# Swapping side chains in a minibinder against a GntR-type protein

The target, an HTH gntR-type domain-containing protein from Eubacteriales: MSWEIKSGLPIYTQLLEELKRRIVSGQYEPGEKLLPVRELAQEAKVNPNTMQKALAELERQNLVYAVRTTGRYITEDIQLIEQTKDEFARSHVQTYYKEMSTLGYEKRDMVRMITEYNEEDGR

The starting minibinder, 65 residues long: SAEAFEAKYQTYLRYLEQMKAQGFSDAQKRNFIAQAQINAVSKKGFSPEEAAEIVRRLEEAIFNQ

A model of the two together, with the target as the first chain:
Amino acid sequence: MSWEIKSGLPIYTQLLEELKRRIVSGQYEPGEKLLPVRELAQEAKVNPNTMQKALAELERQNLVYAVRTTGRYITEDIQLIEQTKDEFARSHVQTYYKEMSTLGYEKRDMVRMITEYNEEDGR
Amino acid sequence: SAEAFEAKYQTYLRYLEQMKAQGFSDAQKRNFIAQAQINAVSKKGFSPEEAAEIVRRLEEAIFNQ
Repeated sequence: MSWEIKSGLPIYTQLLEELKRRIVSGQYEPGEKLLPVRELAQEAKVNPNTMQKALAELERQNLVYAVRTTGRYITEDIQLIEQTKDEFARSHVQTYYKEMSTLGYEKRDMVRMITEYNEEDGR
Repeated sequence: SAEAFEAKYQTYLRYLEQMKAQGFSDAQKRNFIAQAQINAVSKKGFSPEEAAEIVRRLEEAIFNQ
């Protein structure tokens, strides 16, 4: 899966979001051993220092843990993963609501637009 | 191998039993299984047939009780 990091936007924020997305989607499984920092940075085509900062923040949030001399692992706390997924989803809903409100749409229009969204057409 | 297959199945089952005990919805558990099937092929080296059998056993264990 590609990293899709855009050089014209804050790289750290994008990395943190993508890593979280991989965790909450289950692409990174509970208890999975992550690639070393330099290999992850190479895959994402970002500076290893920036990747290290993103991983450190995930450790602070308990989404990743380090095992001395072995490496970093995805949390095995399923409840935390699902809780983080809910927070991630709610943040996207909030962004959608605010952006559509700025365009003059009301809540019922927003619900209708999601209901009518056709994944095959992308429209 | 048969050993790798059984080990992976038991790992996924353990997490699904945790989700069940914690009151997670059927939709959340089915989503976990769907992602596990994808990962089994793309990351763990199982054939599509082996991944489908893992899914079948997981669904039977979690939803047929």

The target site combines loop residues (Met1, Gly26 to Pro30, Glu32, Glu76) with helical ones (Ser25, Ile78, Gln79, Glu82, Lys85). Its glutamates make it acidic, while Pro30 and Ile78 offer nonpolar surface. The binder meets it with two helices and neighbouring loops.

All structures and outcomes here are computed, not measured by experiment. Each round starts from, and is compared with, the parent sequence, meaning the best design so far.

## Round 1: p.Tyr12Lys and p.Phe24Leu

Do these swaps disrupt the binder's association with the target?

Prediction: Yes, severely.

In the parent sequence, Tyr12 on helix 1 hydrogen-bonds to target Glu29, and loop residue Phe24 rests against target Ile78, Gln79 and Glu82. The variant cannot be placed reliably. Losing two aromatic rings may remove important packing, but neither swap can be blamed alone.

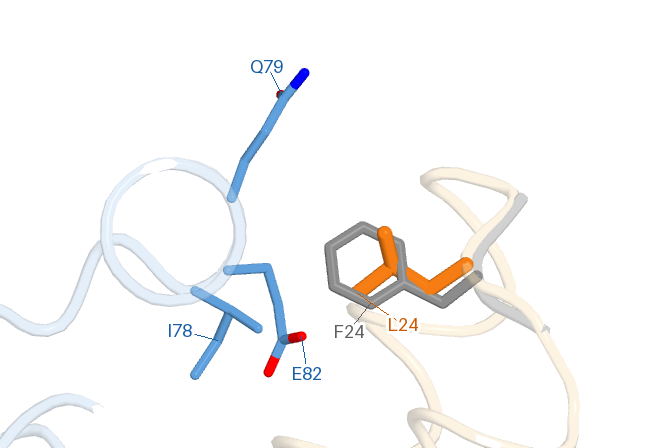
The p.Phe24Leu swap beside target Ile78, Gln79 and Glu82, with the old side chain gray, the new one orange and target residues blue. Here and below, any dashes link polar atoms that lie close in one sampled model; the text follows the consensus of the predictions, so the two can differ.

## Round 2: p.Gln22Leu

Does p.Gln22Leu undermine what the parent sequence already does well?

Prediction: No, it builds on it, and the swap is carried forward.

On binder helix 1, Gln22 grazes target Ile78 and Gln79, whereas leucine grazes only Gln79. Such faint contacts do not explain the gain.

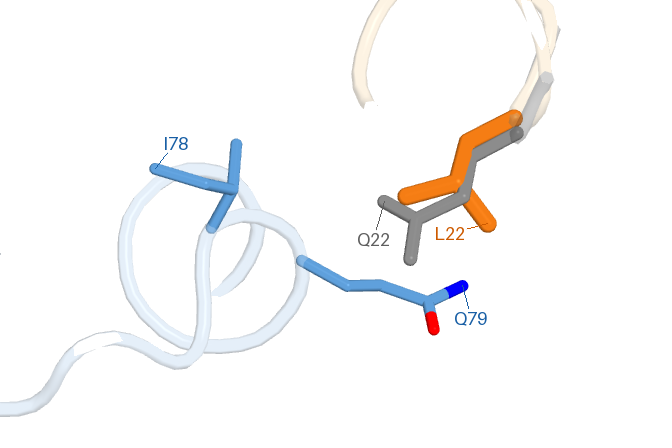
The p.Gln22Leu swap beside target Ile78 and Gln79.

## Round 3: p.Gln35Lys

Does p.Gln35Lys make this a better binder?

Prediction: No, a worse one.

This helix 2 position shifts its packing from target Gly26 to Ser25, and binder Lys44 loses its salt bridge to target Glu29. Even at an acidic site, extra positive charge apparently needs suitable placement.

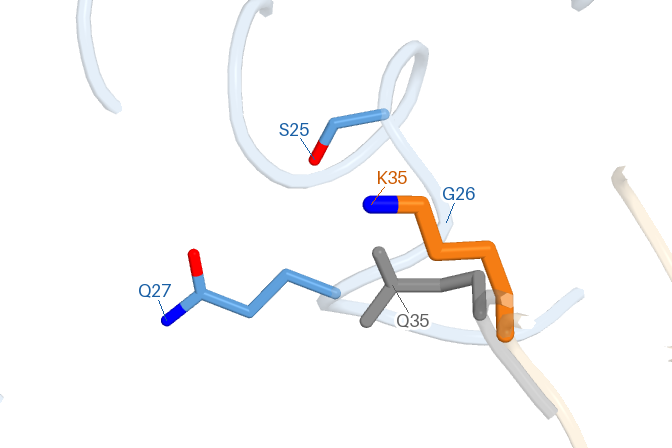
The p.Gln35Lys swap beside target Ser25, Gly26 and Gln27.

## Round 4: p.Ala36Asn and p.Lys43Asp

Is binding lower or higher after these helix 2 swaps?

Prediction: Much lower.

Binder Ala36 only brushes target Glu29, but Lys43 hydrogen-bonds to the target's Gln27 backbone and pairs with its Glu32. No dependable bound arrangement emerges for the variant. Aspartate may repel Glu32, though its effect is not isolated.

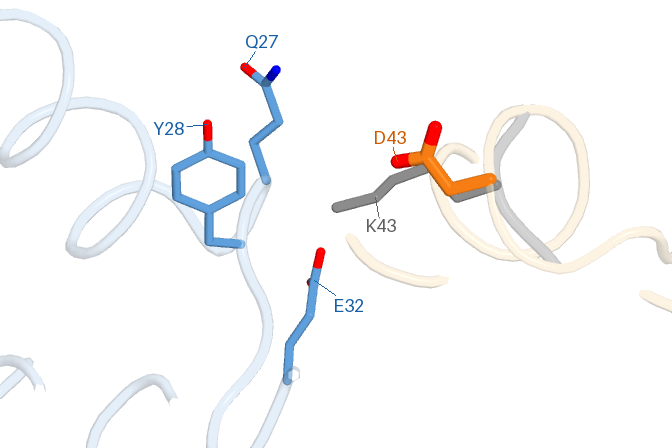
The p.Lys43Asp swap, overlaid on the earlier design's pose, beside target Gln27, Tyr28 and Glu32.

## Round 5: p.Tyr15Lys and p.Asn39Lys

Two new lysines: keep or toss, binding-wise?

Prediction: Toss; binding worsens sharply.

Binder Tyr15, on helix 1, lies against target Pro30 and Ile78 and hydrogen-bonds to Glu76. Binder Asn39, on helix 2, hydrogen-bonds to target Glu29 and the Gly26 backbone. The variant's placement is uncertain; perhaps flexible lysines cannot reproduce this geometry.

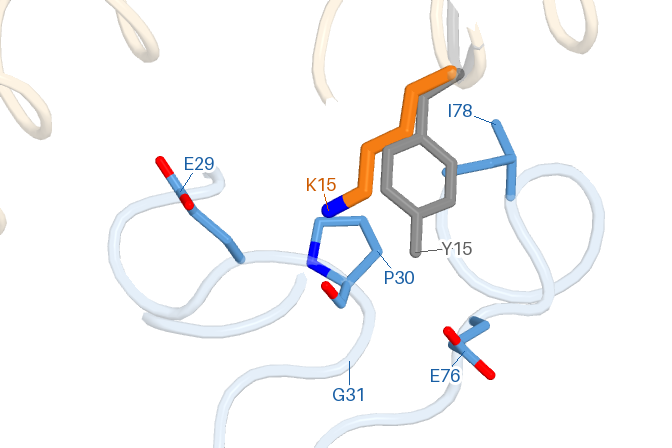
The p.Tyr15Lys swap, overlaid on the earlier design's pose, near target Pro30, Glu76 and Ile78.

## Round 6: p.Lys43Arg

Following p.Lys43Arg, how does the binder compare with the parent sequence?

Prediction: It binds better, and arginine is carried forward.

Arginine keeps lysine's links to the target's Gln27 backbone and Glu32, and adds packing against target Met1 and Tyr28. Binder Lys44 also gains a salt bridge to Glu32. The broad, flat guanidinium group plausibly supplies extra surface while preserving the charge.

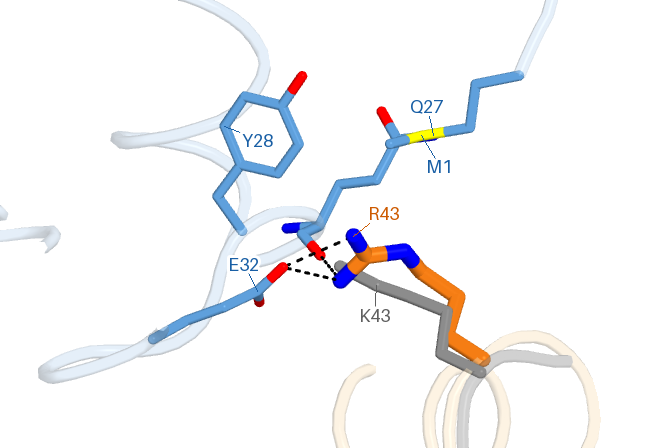
The p.Lys43Arg swap beside target Met1, Gln27, Tyr28 and Glu32.

## Round 7: p.Arg43Leu

Does p.Arg43Leu disrupt association with the target?

Prediction: Yes, association is weakened.

Leucine's side chain can form neither salt bridge nor hydrogen bond, and simply leans on target Gln27. Elsewhere, binder Tyr12 loses target Glu29, binder Tyr15 trades target Glu76 for Glu82, and binder Gln18 settles against target Ile78. This rearrangement suggests that position 43 helps orient the whole binder.

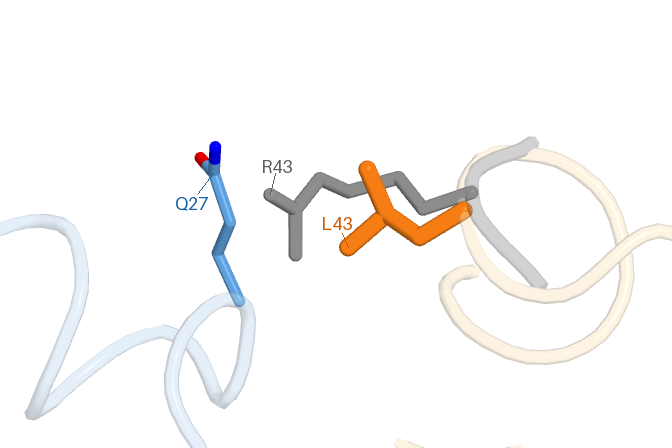
The p.Arg43Leu swap beside target Gln27, with the old binder overlaid on the new pose.

## Round 8: p.Thr11Gln and p.Tyr15Ile

Do these helix 1 swaps undermine the parent sequence's strengths?

Prediction: No, they build on them, and both are carried forward.

Binder Thr11 has no lasting contact, while glutamine just reaches target Glu29 and Pro30. Binder Ile15 retains tyrosine's packing against target Pro30 but gives up Ile78 and the Glu76 hydrogen bond. That bond therefore seems dispensable, but the contacts do not explain the gain, and neither swap earns sole credit.

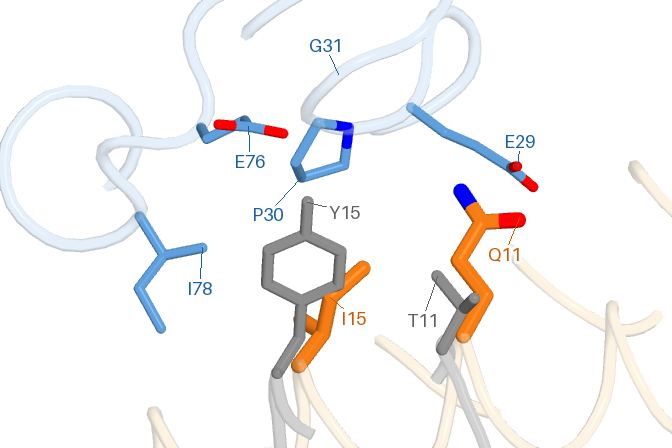
The p.Tyr15Ile and p.Thr11Gln swaps near target Glu29, Pro30, Glu76 and Ile78.

## Round 9: p.Leu22Lys

Does p.Leu22Lys make this a better binder?

Prediction: No, it is about the same, so leucine stays.

Binder Leu22 by now sits against target Ile78 and Gln79, and lysine does likewise. Its hydrocarbon stem probably stands in for leucine.

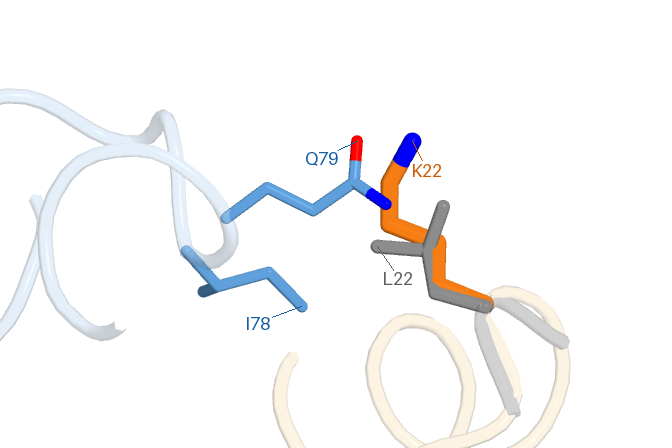
The p.Leu22Lys swap beside target Ile78 and Gln79.

## Round 10: p.Leu22Glu and p.Arg43Gly

Is binding lower or higher after this pair?

Prediction: Far lower.

Binder Glu22 only skims target Ile78 and Gln79, glycine keeps none of arginine's contacts, and binder Asn39 stops packing against target Glu29. Both swaps also make the binder more negative, which probably suits this acidic site poorly.

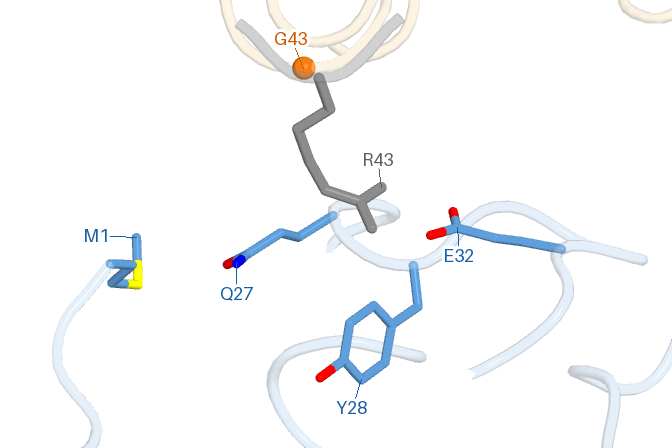
The p.Arg43Gly swap beside target Met1, Gln27, Tyr28 and Glu32.

## Round 11: p.Asn39Lys

This time p.Asn39Lys comes alone: keep or toss?

Prediction: Toss; binding worsens greatly.

Lysine loses both of asparagine's hydrogen bonds and hardly meets target Gly26, Gln27 and Glu29. Binder Gln28 and Arg43 lose hydrogen bonds too, and new contacts from binder Ile15 and Gln18 do not compensate. A short amide seems to fit where a long cation does not.

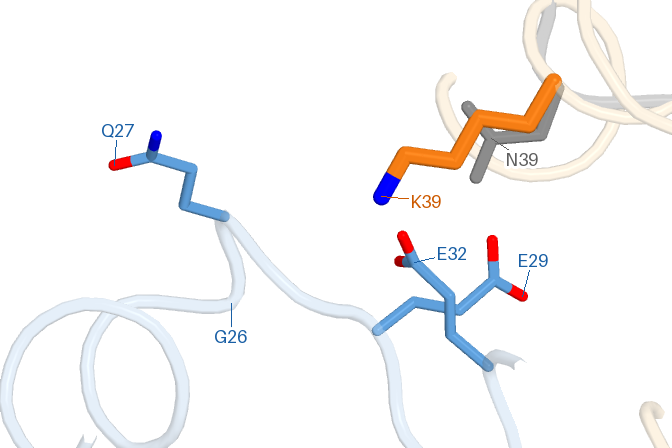
The p.Asn39Lys swap near target Gly26, Gln27, Glu29 and Glu32, with the old binder overlaid on the new pose.

## Round 12: p.Phe24Met and p.Asn39Phe

Following these swaps, how does the binder compare with the parent sequence?

Prediction: It binds much worse.

Binder Met24 keeps target Glu82 but loses Ile78 and Gln79. Binder Phe39 lies against target Gln27 and Glu29 without asparagine's hydrogen bonds, and binder Gln35 leaves target Gly26. Either swap, or both, could be responsible.

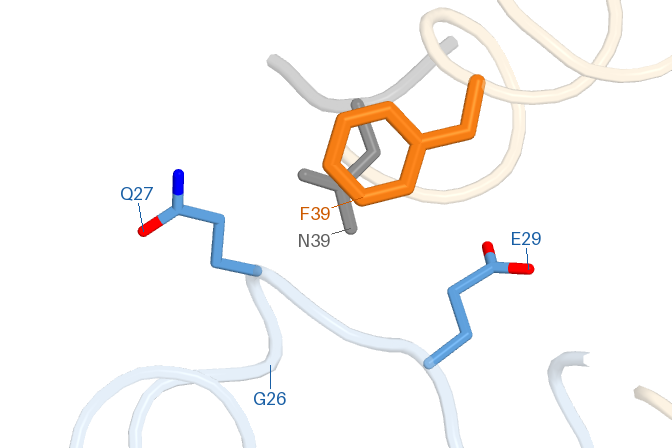
The p.Asn39Phe swap beside target Gly26, Gln27 and Glu29.

## Round 13: p.Arg43Lys

Does returning to lysine disrupt association?

Prediction: Yes, association suffers.

Lysine preserves the bonds to the target's Gln27 backbone and Glu32 but loses the packing against its Met1 and Tyr28. With charge unchanged, that packing is the likely source of arginine's advantage.

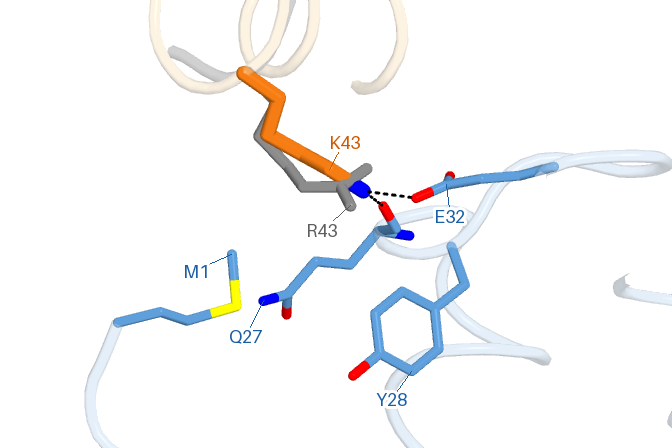
The p.Arg43Lys swap beside target Met1, Gln27, Tyr28 and Glu32.

## Round 14: p.Arg14Val and p.Gln18Tyr

Do these helix 1 swaps undermine what the parent sequence does well?

Prediction: Yes, badly.

Binder Arg14 and Gln18 lightly touch target Glu76, with Gln18 also brushing target Ile78. The variant has no trustworthy placement, which these marginal contacts do not explain. Lost positive charge or added bulk might contribute.

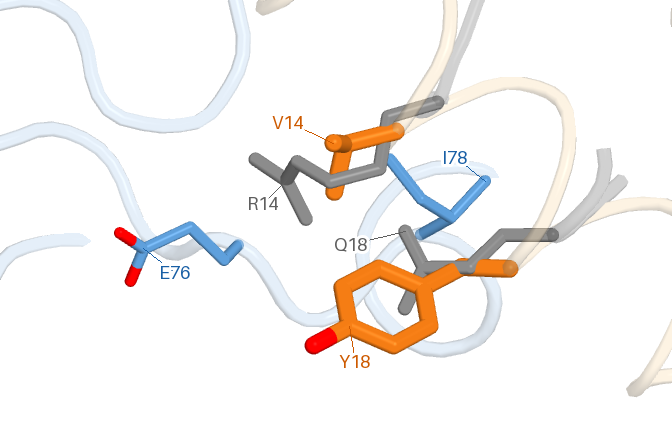
The p.Gln18Tyr and p.Arg14Val swaps beside target Glu76 and Ile78.

## Round 15: p.Ile15Val and p.Gln18Asp

Does this pair make a better binder?

Prediction: No, a far worse one.

Binder Val15 keeps target Pro30 and adds Ile78, while binder Asp18 still grazes Ile78 but no longer reaches target Glu76. Repulsion between aspartate and that glutamate is plausible, though the swaps are not tested separately.

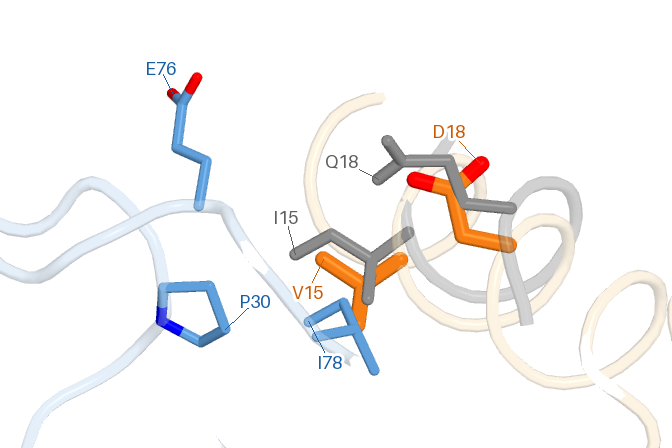
The p.Ile15Val and p.Gln18Asp swaps beside target Pro30, Glu76 and Ile78.

## Round 16: p.Gln18Trp

Is binding lower or higher after p.Gln18Trp?

Prediction: Much lower.

Binder Gln18 only skirts target Glu76 and Ile78, yet tryptophan leaves no credible bound arrangement. There may be too little room for a large ring, which would also fit the tyrosine result.

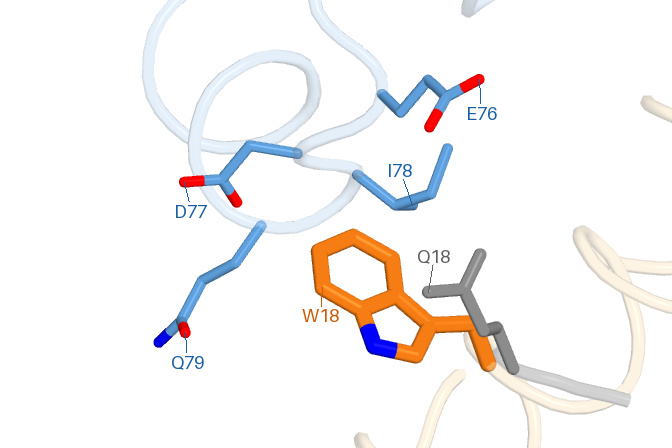
The p.Gln18Trp swap beside target Glu76, Asp77, Ile78 and Gln79.

## What does this target want?

The best design, from round 8, carries p.Thr11Gln, p.Tyr15Ile, p.Gln22Leu and p.Lys43Arg. It is predicted to bind far better than the start, with a confidently modelled interface.

Its sequence: SAEAFEAKYQQYLRILEQMKALGFSDAQKRNFIAQAQINAVSRKGFSPEEAAEIVRRLEEAIFNQ

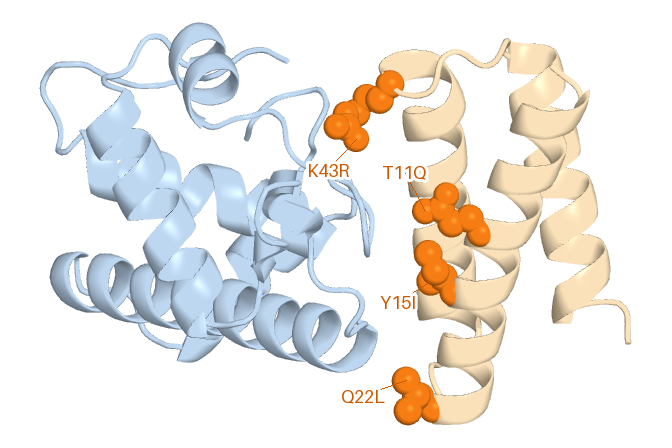
The final complex, with the target pale blue, the binder pale orange and side chains that differ from the start as orange spheres.

Along the target's Gly26 to Glu32 loop, the predictions favor precisely placed polar groups. Binder position 39 suits asparagine, a compact hydrogen-bonding amide, and position 43 suits arginine, which combines charge with packing. Binder Lys8, Tyr12 and Lys44 also engage target Glu29, while binder Gln35 covers target Gly26.

Around target Pro30 and Ile78, they favor hydrocarbon surface, supplied by binder Ile15, Met19, Leu22 and Phe24, although lysine serves about as well at 22. Nearby, binder Gln28 hydrogen-bonds to target Glu82.

The predictions disfavor lysine at binder positions 35 and 39, replacing Arg43, and tryptophan at 18. Acidic residues at 18, 22 and 43 also look risky, as does replacing Tyr12 or Phe24, though that evidence comes only from paired swaps.